Substitutions in a nanobody designed against a Fis family regulator

The target, a Fis family transcriptional regulator from Bdellovibrionota: MMHKNNRVDFVGFTPDAEQKWLVEAEITKLLDRAPGQSSLSAVICSEAEGFSAKIQISSFSNNFEAYSTSIDLYGVMNKIDTELGNQFAAWKRERFRPQVS

The starting nanobody: QVQLQESGGGLVQPGGSLRLSCTASESISSFDEMGWYRQISGKERELVARIFTRDGSTDYSDSVKGRFTITRDNTKNTVYLQMNSLKRGDTAVYYCNAKRFIPNQLEKIWGQGTQVTVSS

The site is a face of the target's strands carrying V43, C45, K54, E65 and Y67, bordered by E47 in a loop and E83 in a helix. Numbering is sequential along each chain, with no antibody scheme. All structures and effects here are inferred from computer predictions, not measured. Substitutions are always in the binder, and each mutant is compared with the template, the best design so far.

D32V + R54I + K108Y removes salt bridges in all three CDRs: D32 to target K54, R54 to target E83, and K108 to target E47. It appears highly detrimental to predicted binding. No reliable complex emerges, plausibly because uncharged replacements cannot restore those pairings.

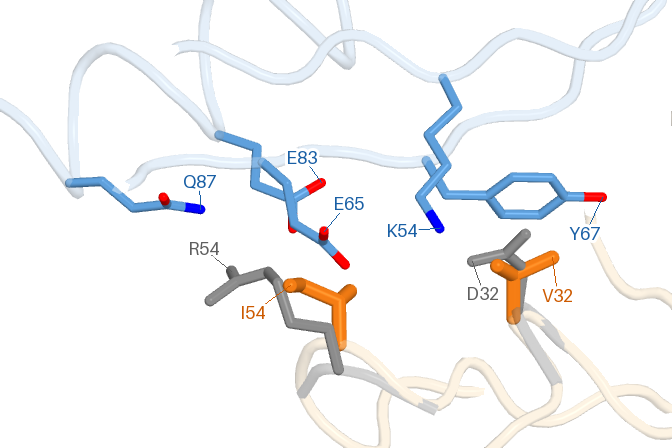
R54I and D32V on the template's pose near target K54, E65, Y67 and E83, with old side chains gray, new ones orange and target residues blue. Throughout, dashed lines are the polar contacts of just the one model drawn; the discussion ignores those that don't recur across predictions.

D32N + F101W neutralizes D32 and enlarges CDR3's F101, which lies against target V43, C45, S52, A53, K54 and Y67. The predicted binding is far looser, and the pose is uncertain. Lost charge or crowding could be responsible.

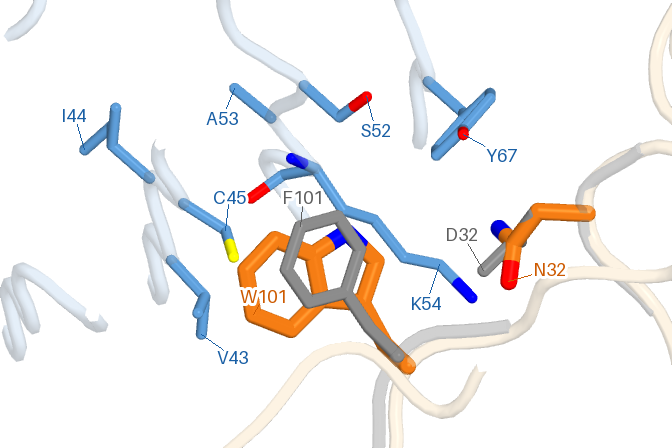
F101W and D32N on the template's pose, near target V43, C45, K54 and Y67.

E33K + R50Q + F52D changes E33, hydrogen-bonded to target Y67, and two CDR2 residues resting on target T69, with F52 also covering Y67. Afterward, the modelled hold is much weaker, with no dependable placement. Disrupting the packing around Y67 may be the cause.

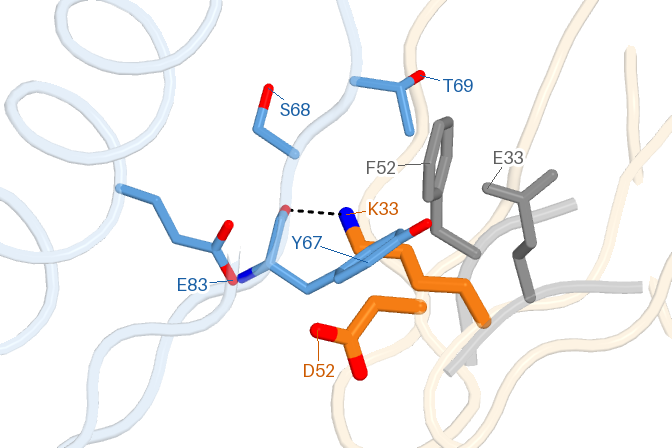
E33K and F52D near target Y67, S68 and T69.

F52Y + D55S + I102V alters that same ring, an aspartate close to target E83, and a CDR3 residue without steady contact. The computed call is favorable, and this becomes the template. Y52 keeps the packing, adds target S68 and hydrogen-bonds to the T69 backbone, while S55 only grazes E83. Binder D59 gains a salt bridge to target K79, though R54 no longer bridges to E83. The new hydroxyl and reduced repulsion may both help.

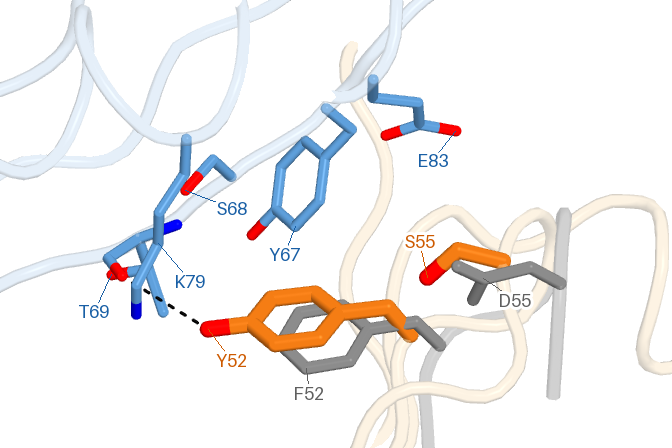
F52Y and D55S near target Y67, T69, K79 and E83.

R54K + D59F changes the arginine resting on target E65 and the aspartate paired with K79. Predicted affinity drops sharply, leaving no trustworthy pose. Phenylalanine cannot form that salt bridge, although the shorter lysine could also matter.

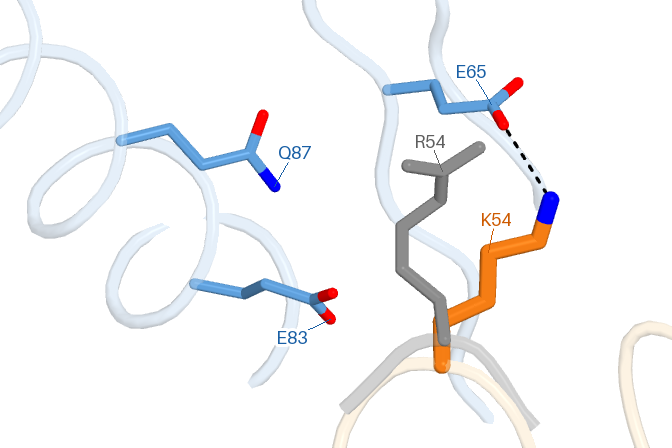
R54K near target E65, E83 and Q87.

D32L + R50A + L106I replaces the binder's contacts with target K54, T69, and C45 and E47, respectively. It appears very harmful to modelled binding. With the complex unresolved, lost charge and lost packing are both candidate explanations.

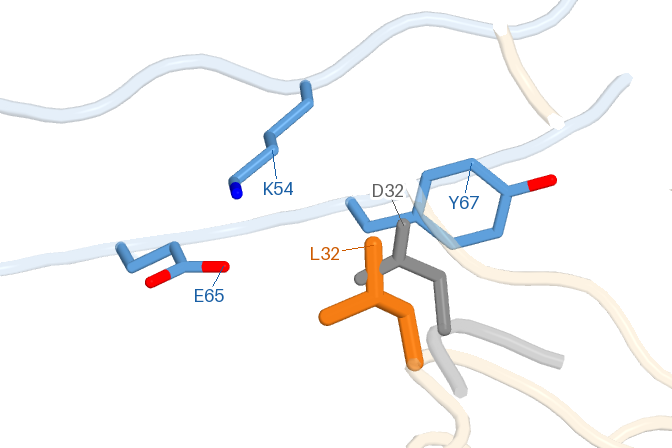
D32L near target K54, E65 and Y67.

Y52G + D59E + F101Q removes the rings lying on either side of target Y67 and lengthens the partner of K79. Binding is expected to be far looser, and no convincing pose is found. Giving up so much aromatic surface is a likely reason.

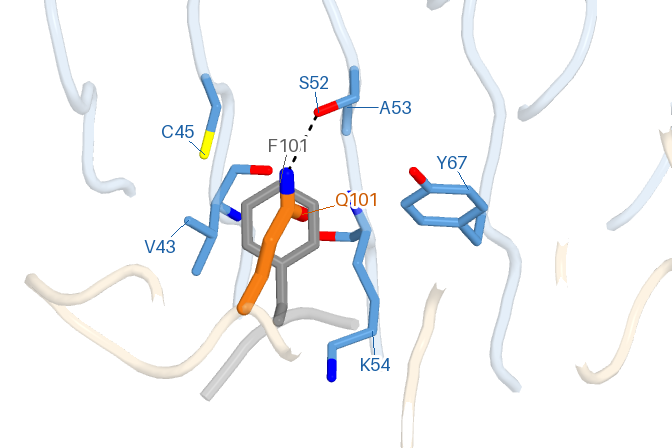
F101Q near target V43, C45, K54 and Y67.

P103G + N104V changes a CDR3 proline with no steady contact and an asparagine brushing target V11. After this, the binder is predicted to hold more tightly, making it the template. G103 skims target V43, and V104 packs against D9. In this model Y52 also hydrogen-bonds to target K79. Glycine may let the loop settle better, though the two effects are not separated.

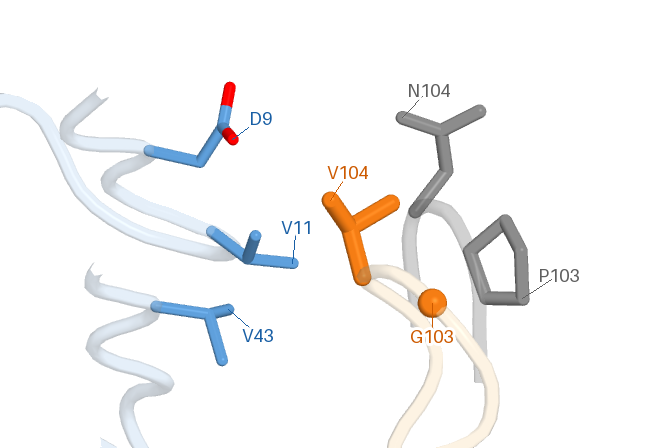
N104V and P103G near target D9, V11 and V43.

E33L + V104N + K108Q changes the residues touching target Y67, D9 and E47, respectively. The computed verdict is unfavorable. L33 still packs on Y67 but without a hydrogen bond, and Q108 loses E47. Binder R50 also leaves T69, and Y52 loses its bond to K79. N104 gains a hydrogen bond to D9, apparently too little to compensate.

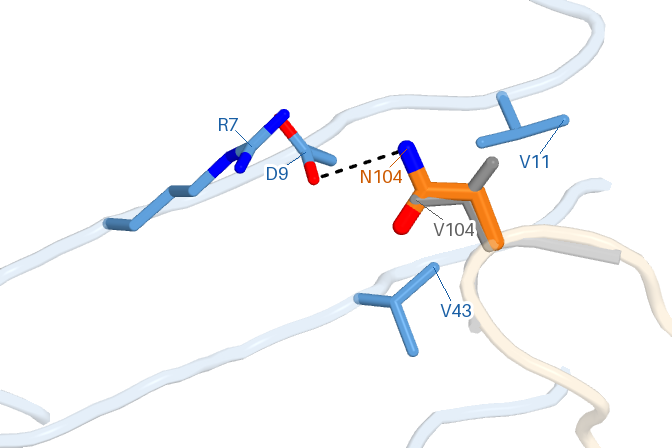
V104N near target D9, V11 and V43.

Y52R + V104N + L106M replaces the tyrosine bonded to target T69 and K79, the valine on D9, and the leucine on C45 and E47. Expected affinity falls steeply. R52 still hydrogen-bonds to T69 but brings positive charge near K79, whose bridge to binder D59 disappears. N104 stays on D9, while M106 only brushes target E47 and S52. Repulsion and poorer packing probably combine.

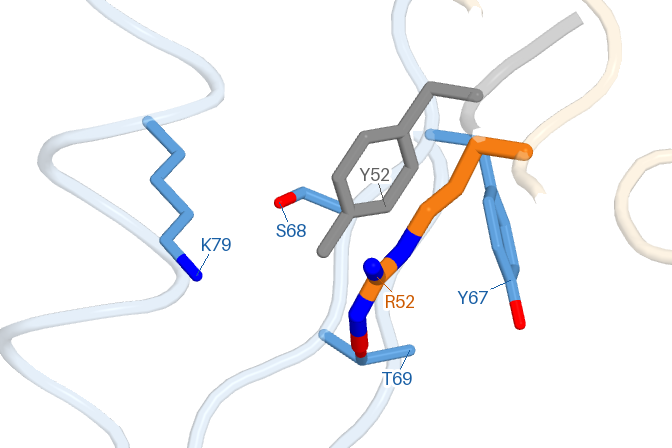
Y52R near target Y67, S68, T69 and K79.

D32S + L106F removes the charge facing target K54 and enlarges the leucine on C45 and E47. It appears strongly detrimental to predicted binding. No credible pose remains, and the lost salt bridge is again a suspect.

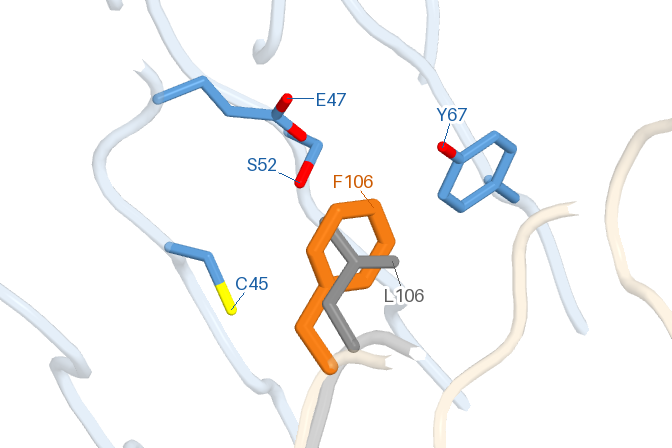
L106F near target C45, E47, S52 and Y67.

E33Y + R54E + F101L alters the hydrogen bond to target Y67, the contact with E65, and the ring spanning V43 to Y67. Modelled binding is far looser, without a well-defined complex. Glutamate could repel target E65, and leucine may cover too little surface.

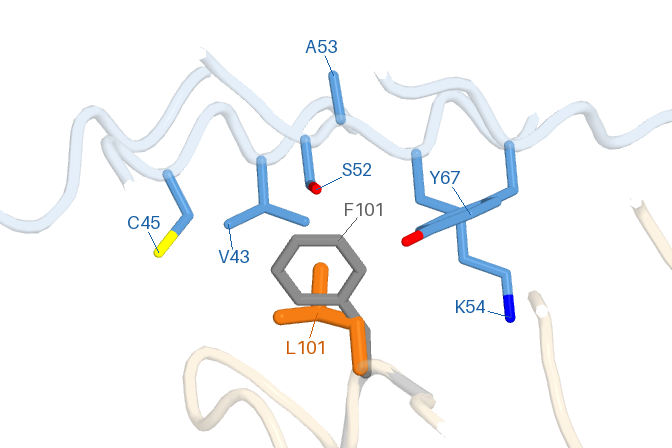
F101L on the template's pose, near target V43, C45, K54 and Y67.

R54F + L106F puts rings in place of the arginine on target E65 and the leucine on C45 and E47. The predicted hold loosens. F54 shifts to target Q87, F106 adds target S52 and Y67, and Y52 loses its bond to K79, so extra contacts do not guarantee a gain. Since F106 allows a pose here, the collapse with D32S + L106F points more toward D32S.

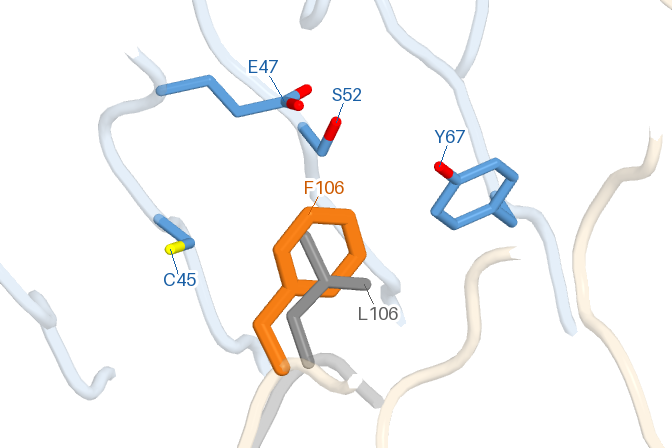
L106F beside target C45, E47, S52 and Y67.

E33D + V104L shortens the acid bonded to target Y67 and enlarges the valine on D9. The computed call is neutral, so the template stays. D33 keeps the hydrogen bond, and L104 reaches target V43 as well as D9. Both positions seem to tolerate a conservative change.

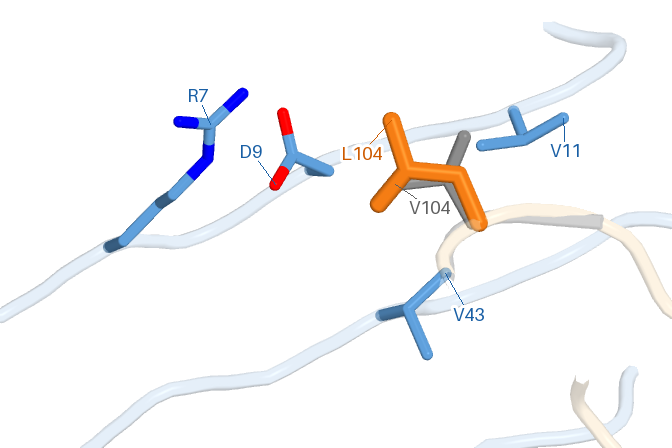
V104L near target D9, V11 and V43.

D32A + S55R + D59G removes the acids paired with target K54 and K79 and replaces the serine near E83. Predicted affinity decreases greatly, and the placement is unreliable. Any attraction between R55 and target E83 presumably cannot offset the missing salt bridges.

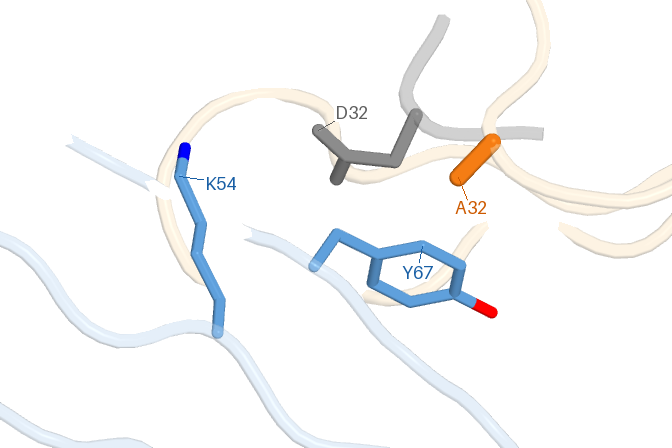
D32A near target K54 and Y67.

D32N + F101T neutralizes the partner of target K54 and shrinks the ring packed beside it. It appears severely damaging to modelled binding, with no firm pose. Threonine probably leaves the patch underfilled, but D32N could also account for the result.

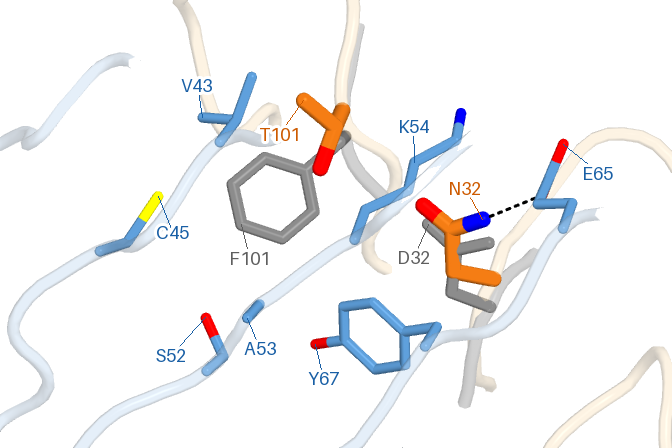
F101T and D32N near target V43, C45, K54 and Y67.

F101Y + G103S adds hydroxyls to that ring and to the position skimming target V43. The predicted binding is much looser. Y101 hydrogen-bonds to target S52 but loses C45 and A53, while S103 still grazes V43. Binder K99 and L106 lose target E47, and Y52 loses its bond to K79. Either substitution may be displacing CDR3.

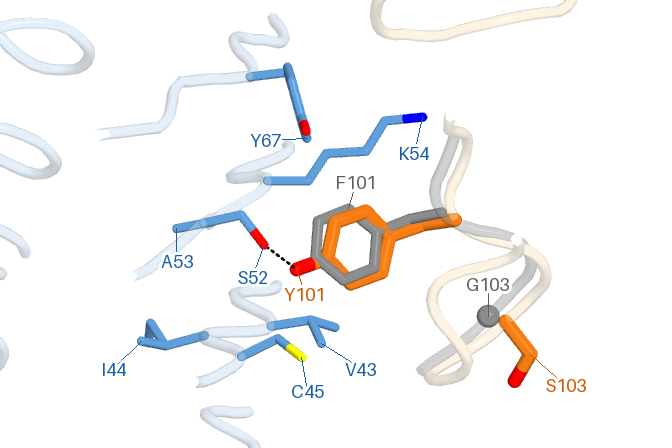
F101Y and G103S near target V43, C45, S52 and Y67.

The best design carries F52Y + D55S + I102V + P103G + N104V. It has a confidently modelled interface and is predicted to bind far better than the start.

Its sequence: QVQLQESGGGLVQPGGSLRLSCTASESISSFDEMGWYRQISGKERELVARIYTRSGSTDYSDSVKGRFTITRDNTKNTVYLQMNSLKRGDTAVYYCNAKRFVGVQLEKIWGQGTQVTVSS

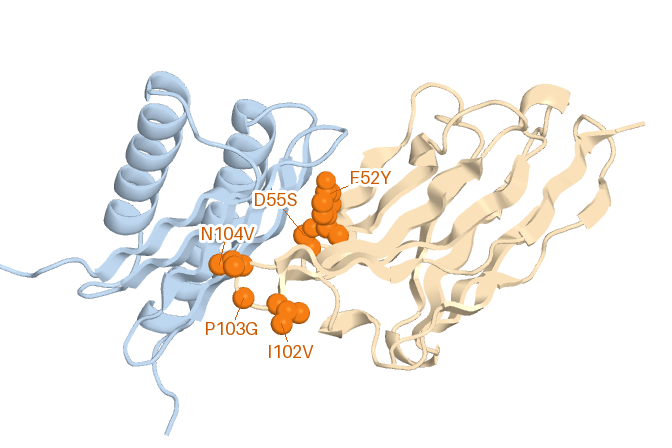
The final complex, with the target pale blue, the binder pale orange and changed side chains as orange spheres.

For this target, the predictions favor two aromatic anchors on the binder: phenylalanine at 101 on the V43/C45/Y67 patch, and tyrosine at 52, with its hydroxyl available near T69 and K79. Around them they favor complementary charges, with binder D32 facing target K54, D59 facing K79, and K99 and K108 facing E47. The binder also does best with an acid at 33 bonded to Y67, arginines at 50 and 54, and leucine at 106. Serine at 55, glycine at 103, and valine or leucine at 104 fit the better models.

The predictions argue against neutralizing D32 or D59, replacing F101, or placing like charges beside target K79 or E83. Every mutant combines substitutions, so these preferences are inferred from patterns, with no single position tested alone.